# Tuning a minibinder against a bacterial aldo/keto reductase

The target was a bacterial aldo/keto reductase, possibly a single domain of the full protein. Its site combined largely nonpolar strands with flanking helices and loops.

Target sequence: MYGRAEEVVGAITTQLPNPDSFFYATKVWTQGREAGRRQMQDSLRKLGRPRVDLMQIHNLLDWQTHLPLLRAWKASGKVRYLGITHYTDSRHEELERVMRRESFDFVQFNYSILDRHAEQRLLPAAADLGVATLINRPFSEGVLLEKLYRRPLPPWAAELGVSTWAGFLLKFILSHPAVTCVIPGTSRPEHLTDNLAAATGPLPDAATREKMAAYVQNL

Starting 68-residue minibinder: MSDDDDILEQFKTRKFIVWDTSDGILPLEPLPNGRVLVEPVDNEESKLTEEEIKELFEEALKQAEKLK

In silico complex, binder last:
């Protein structure tokens, strides 16, 4: 249940000449088989799509109940890829267990330069299983950026092709070998160029990643 | 289409970043096959007008074309 976000996506993309150029990802977030079915059908209707590219079980809510229908939708072509999500460190062990027991194409979870818990088991497990990773909360819902924006970037940040804290933080996340993509959540519109810069150019190596983390930790 | 059939493998071999639309409803991500990832999020209504959101979607598609 995403307020009007799915309807906004549907309204905008149908006005564009090539709505099939989008990779549509959404989530099911409810208890119960019939409620889940209805929500998944409502998602297609709101998006204005006969199928979506990625359907995720949001926050693992009732995941065992929803999985059989999601598999049926994948088999029929209504969903291309399946995923599971969460956003807190305390649920990383459960994400790993579920991912190891059942086949998923994507896993989404929290990871940032100051919250590296996912590096312990979850990121390695995704790599071992060939599961794509979507990183949420790269800025801890903006809290990290609010703490850092008044502090200087290290002089060597320019060597990474970034000039803002948002770019710096994203570059750290993207540099982990098991990270597939990152979803910043909330940010100021003027950061679009900086976010794009983080996706281009060289990524820091392991030594530089630790230098970045140490710098941030000692601020 | 074979490019569409390979999207997951493309995800696994390349790094991606979602466009940050913090005043908006929707992260957008240019993908290497010229497509744009869109994932509706549970957030407040955007302060952007419908035309401004449409312009962001159009720009995301343009950037995705550059990544091909």
């Amino acid at each position: 249940m995403y307020g009007r976000a799915e309807e906004v996506v549907g309204a905008i993309t149908t006005q564009l000449p090539n709505p099939d150029s989008f990779f549509y990802a959404t989530k099911v977030w409810t208890q119960g088989r019939e409620a889940g079915r209805r929500q998944m059908q409502d998602s297609l209707r709101k998006l204005g799509r006969p199928r979506v590219d990625l359907m995720q079980i949001h926050n693992l809510l009732d995941w065992q109940t929803h999985l059989p229908l999601l598999r049926a939708w994948k088999a029929s072509g209504k969903v291309r890829y399946l995923g599971i999500t969460h956003y807190t460190d305390s649920r990383h062990e459960e994400l790993e267990r579920v991912m190891r027991r059942e086949s998923f194409d994507f896993v989404q979870f929290n990871y940032s330069i100051l919250d590296r818990h996912a590096e312990q088991r979850l990121l390695p497990a995704a790599a071992d299983l060939g599961v794509a990773t979507l990183i949420n909360r790269p800025f801890s819902e903006g809290v990290l950026l609010e703490k850092l924006y008044r502090r200087p970037l290290p002089p060597w940040a320019a060597e990474l092709g970034v000039s803002t804290w948002a770019g710096f933080l994203l570059k750290f996340i993207l540099s982990h070998p098991a990270v597939t993509c990152v979803i910043p959540g909330t940010s100021r519109p003027e950061h679009l160029t900086d976010n794009l810069a983080a996706a281009t150019g060289p990524l820091p190596d392991a030594a530089t990643r630790e230098k970045m983390a140490a710098y941030v930790q000692n601020l | 289409m074979s490019d569409d059939d390979d999207i997951l493998e493309q995800f696994k071999t390349r790094k991606f970043i979602v466009w940050d639309t913090s005043d908006g409803i929707l992260p957008l991500e240019p993908l290497p096959n010229g497509r744009v990832l869109v994932e509706p999020v549970d957030n407040e209504e955007s302060k952007l007008t419908e035309e401004e959101i449409k312009e962001l979607f159009e720009e995301a598609l343009k950037q995705a074309e550059k990544l091909k």

Every structure and outcome here was computed, with no measured affinity to back it up. Each mutant was built on the running best and compared with it.

## The first strand and the long loop

E29I, in the binder's first strand, was predicted to be advantageous and became the running best. The glutamate had only grazed target C181, whereas isoleucine packed against it. A nonpolar side chain probably suited this surface better than a charge did.

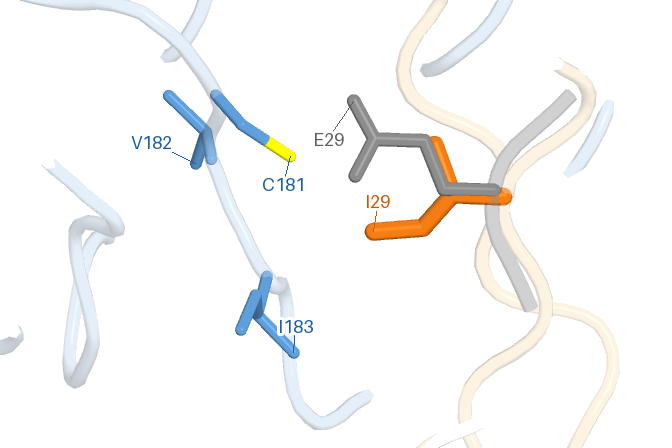
E29I beside target C181, V182 and I183, with the old side chain gray, the new one orange and target residues blue. In every panel, a dashed line is a polar contact in that particular model; only those that persist from model to model count as bonds in the text.

Together, V18G in the binder's long loop and F57M in its second helix outperformed in silico, and both were kept. Glycine gave up most of the valine's packing on target V182 and P184, while binder D20 gained a backbone-to-backbone hydrogen bond with target T186. Methionine retained target I12 and F22 but lost V9 and T13. Added flexibility may have helped, though neither mutation could be credited individually.

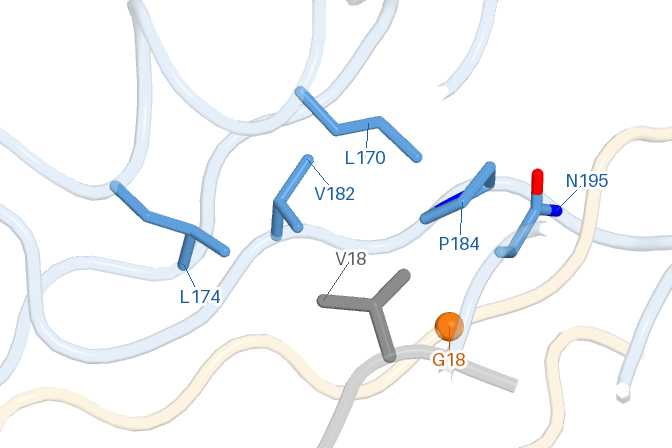
V18G with target V182, P184 and N195.

## The second strand and the loop backbone

R35K, in the binder's second strand, was predicted to be tolerated without benefit, so arginine stayed. Lysine still touched target S21 but lost the hydrogen bond to F22's backbone and the salt bridge to D53. It also escaped the like charge of target R80, perhaps offsetting those losses.

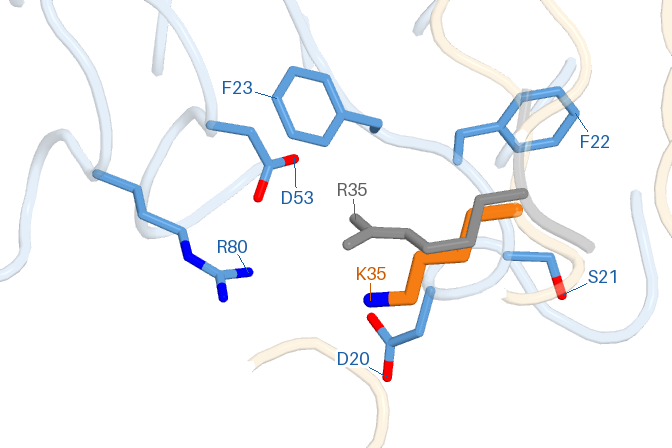
R35K near target S21, F22, D53 and R80.

The loop mutation F16V made no real difference in silico and was set aside. Phenylalanine had barely reached target L174 and V182. With valine, the position packed on target C181 and formed backbone hydrogen bonds with T180 and V182, yet this brought no predicted gain.

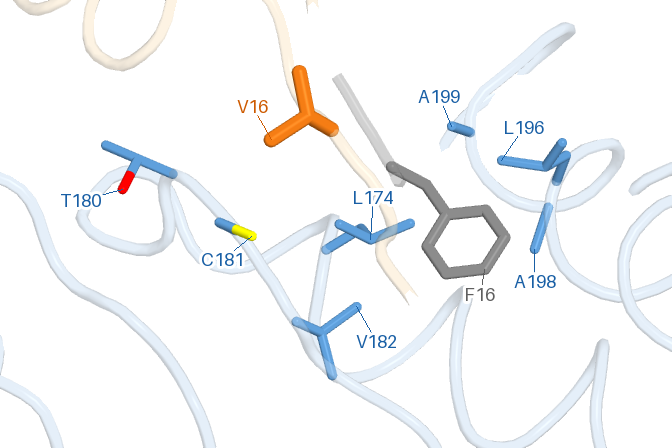
F16V beside target T180, C181 and V182.

Pairing G34L with M57Y was predicted to be severely damaging, and both were dropped. Binder G34 had skimmed target S21 from the second strand, and M57 had rested on target I12 and F22. The mutant could not be placed reliably, leaving no new contacts to interpret. Leucine might have strained a backbone that needed glycine, or tyrosine might have buried its hydroxyl.

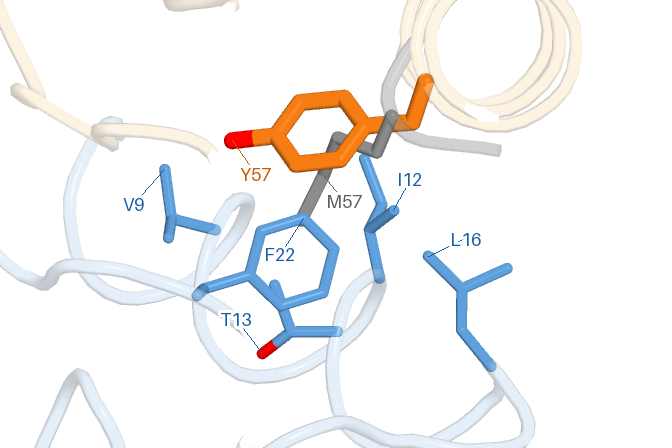
M57Y with target V9, I12 and F22.

F16L outperformed the running best in silico and replaced it. In place of phenylalanine's glancing contacts, leucine packed on target C181 and made backbone bonds with T180 and V182. Valine had done the same, so the advantage may have come from leucine's longer reach or from binder F11 newly touching target L134.

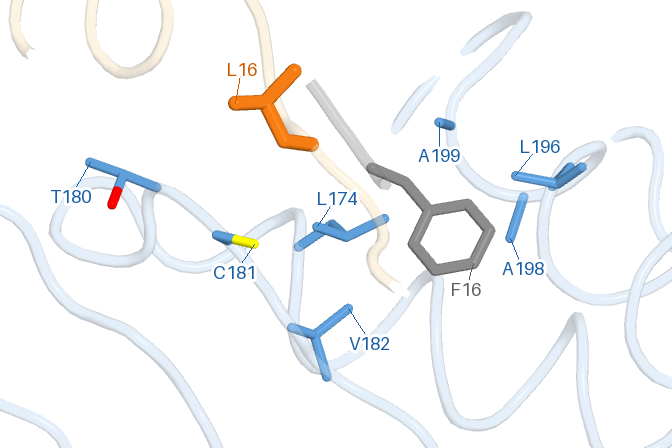
F16L next to target T180, C181 and V182.

L37M, in the binder's second strand, was predicted to be neutral and was not adopted. Methionine covered target F23 and A25 just as leucine had, suggesting that either nonpolar side chain fitted.

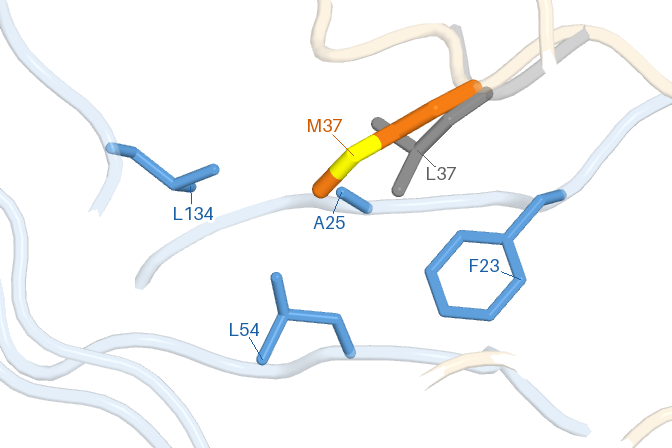
L37M over target F23 and A25.

The mutant combining W19Y and V36P underperformed badly in silico and was discarded. In the loop, tryptophan had packed on target L192. Tyrosine added P184, S187 and N195, plus a hydrogen bond to L192's backbone. In the second strand, proline kept the backbone bond to target F23 but lost valine's bond to S21, and binder I29 came away from target C181 and I183. Proline has no amide hydrogen to donate, making disrupted strand pairing a plausible cause, although it was never tested alone.

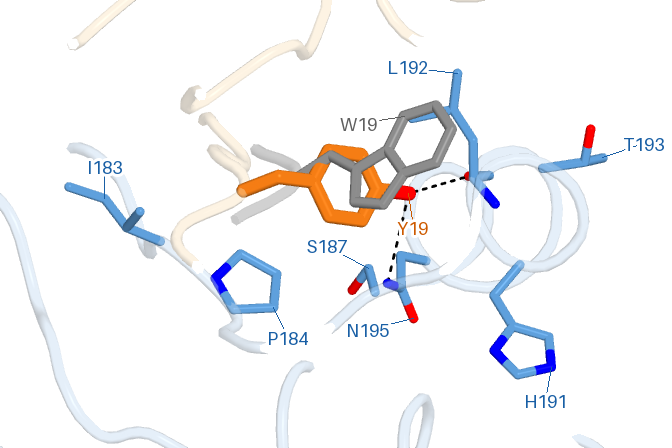
W19Y among target P184, S187, L192 and N195.

## The helices and the loop between the contacts

E50K, in the binder's second helix, was predicted to be advantageous and was carried forward. Lysine lay against target V8 and I12, as glutamate had. Elsewhere, binder D42 gained a salt bridge to target K46 and a hydrogen bond to E6's backbone, while approaching E6's like charge. The benefit may have been indirect, since the local contacts did not explain it.

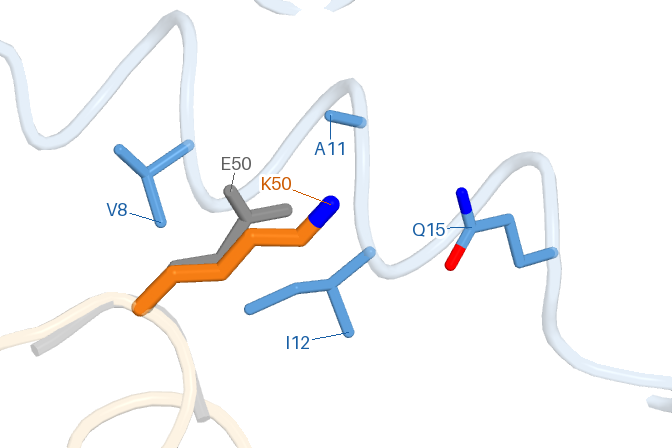
E50K beside target V8 and I12.

D20K, in the binder's long loop, was tolerated in silico but left the running best unchanged. Lysine preserved the backbone bonds with target P184 and T186 and added packing on I183. Charge probably mattered little at a position held through its main chain.

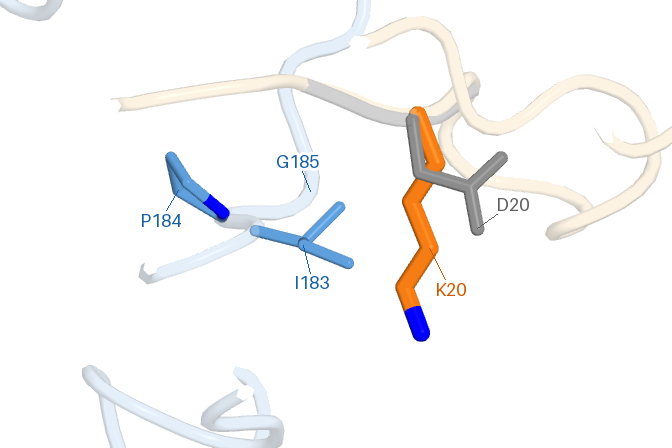
D20K alongside target I183 and P184.

Combining D20K, P27T and L37M was predicted to change little, and none was retained. Lysine still bonded to target P184 and T186. Threonine, in the loop, reached target I183 where proline had made no consistent contact, and methionine added target L54 to F23 and A25. Lost polar contacts at binder E39 and D42 may have cancelled any gain.

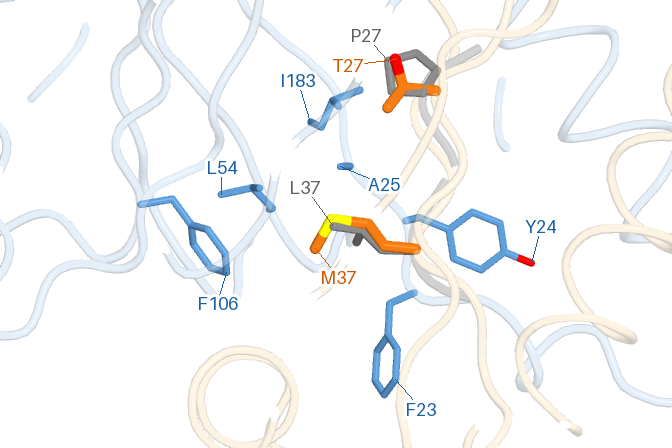
L37M and P27T with target F23, A25, L54 and I183.

The triple mutant I7L, R14H and W19F outperformed in silico and became the running best. In the binder's first helix, leucine kept isoleucine's contacts with target F23 and Y81 and exchanged D53 for F106, plausibly a better partner for a nonpolar side chain. Histidine, like arginine, hardly touched target T180. Phenylalanine held on to target L192 but lost tryptophan's contact with L196. Their separate contributions remained unknown.

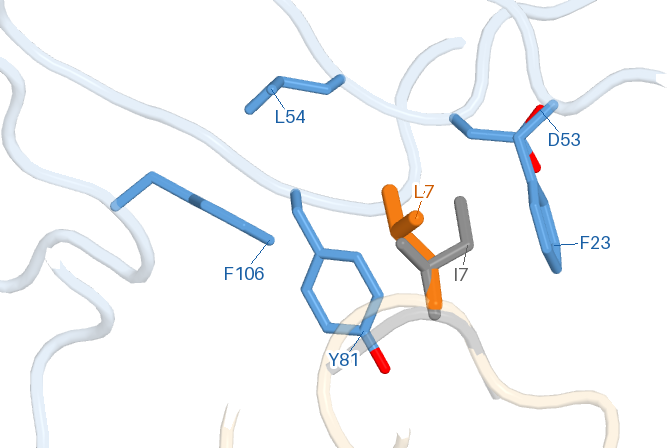
I7L among target F23, D53, Y81 and F106.

## The loop and strand side chains

I17V was predicted to be tolerated, with no gain, so isoleucine stayed. The shorter loop side chain lost target A198 but still packed on L174, P184, N195, L196 and A199, which apparently sufficed.

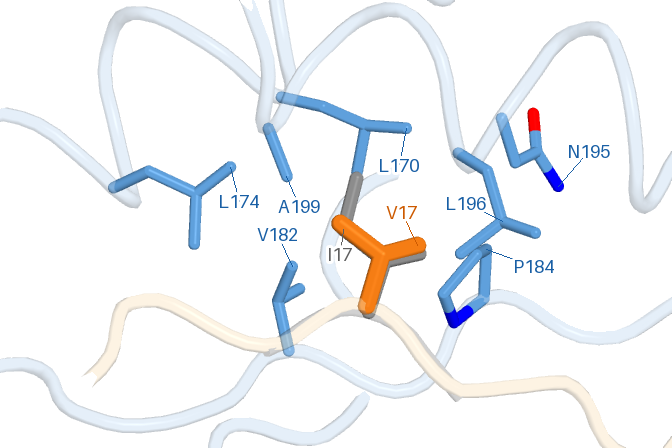
I17V surrounded by target L174, P184, N195, L196 and A199.

L16Y was predicted to be highly damaging and was rejected. Tyrosine kept the backbone bonds to target T180 and V182 and packed on T180 as well as C181. However, binder D6 lost target R80 and Y81, and binder L7 lost target F106. Leucine had also beaten phenylalanine here, so a bulky ring, now carrying a hydroxyl, may have displaced the first helix.

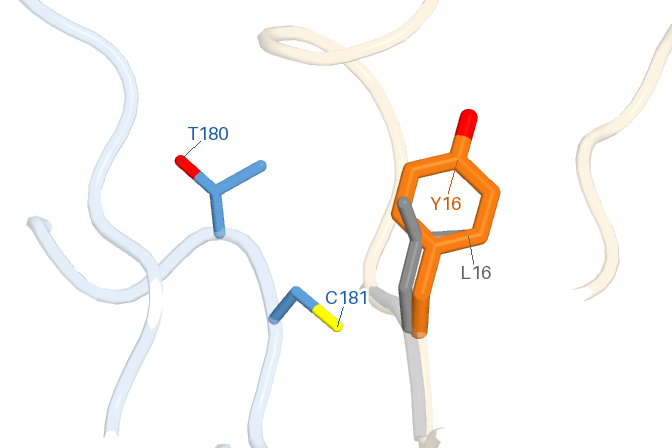
L16Y beside target T180 and C181.

Retried on the newer running best, L37M again came out level in silico and was left out. Methionine reached target L54 in addition to leucine's F23 and A25, without predicted benefit.

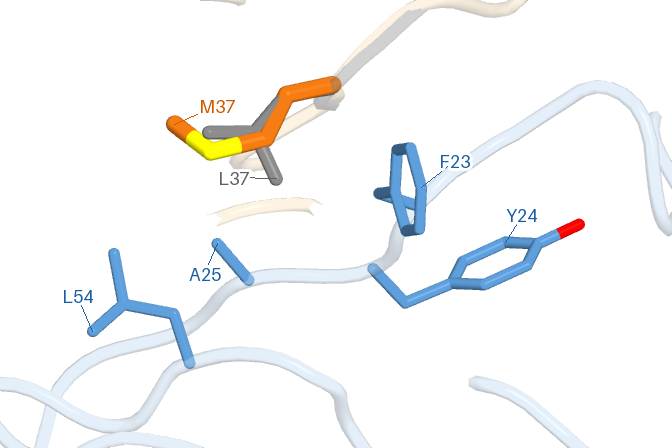
L37M with target F23, A25 and L54.

## The whole interface

The best design carried I7L, R14H, F16L, V18G, W19F, E29I, E50K and F57M. It far outperformed the starting binder in silico, and its interface was modelled with confidence.

Final sequence: MSDDDDLLEQFKTHKLIGFDTSDGILPLIPLPNGRVLVEPVDNEESKLTKEEIKELMEEALKQAEKLK

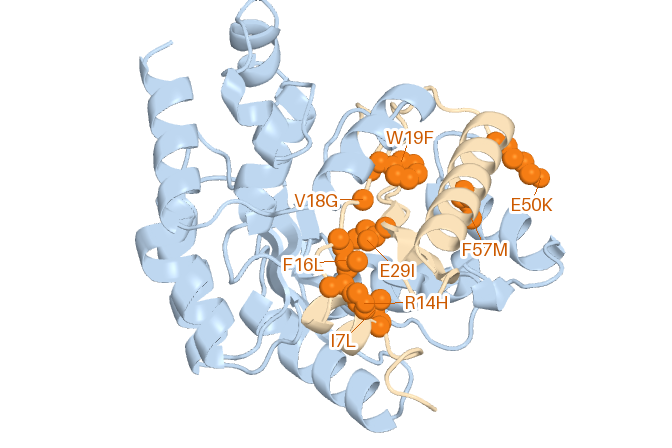
The final complex, with the target pale blue, the binder pale orange and side chains that differ from the start as orange spheres.

The predictions favored backbone pairing along two stretches of the target: binder 36 and 38 with target S21, F23 and A25, and binder 16, 18 and 20 with target T180, V182 and P184. Nonpolar side chains surrounded these bonds. Binder L7, L8 and F11 covered target F106 and its neighbors, M57 met target I12 and F22, and F19 rested on target L192.

Near target C181, the models preferred leucine at binder 16 and isoleucine at 29. They also favored lysine over glutamate at binder 50, while accepting isoleucine or valine at 17, leucine or methionine at 37, and either charge at 20. They argued against aromatic rings at 16, especially tyrosine, and against the pairs G34L with M57Y and W19Y with V36P.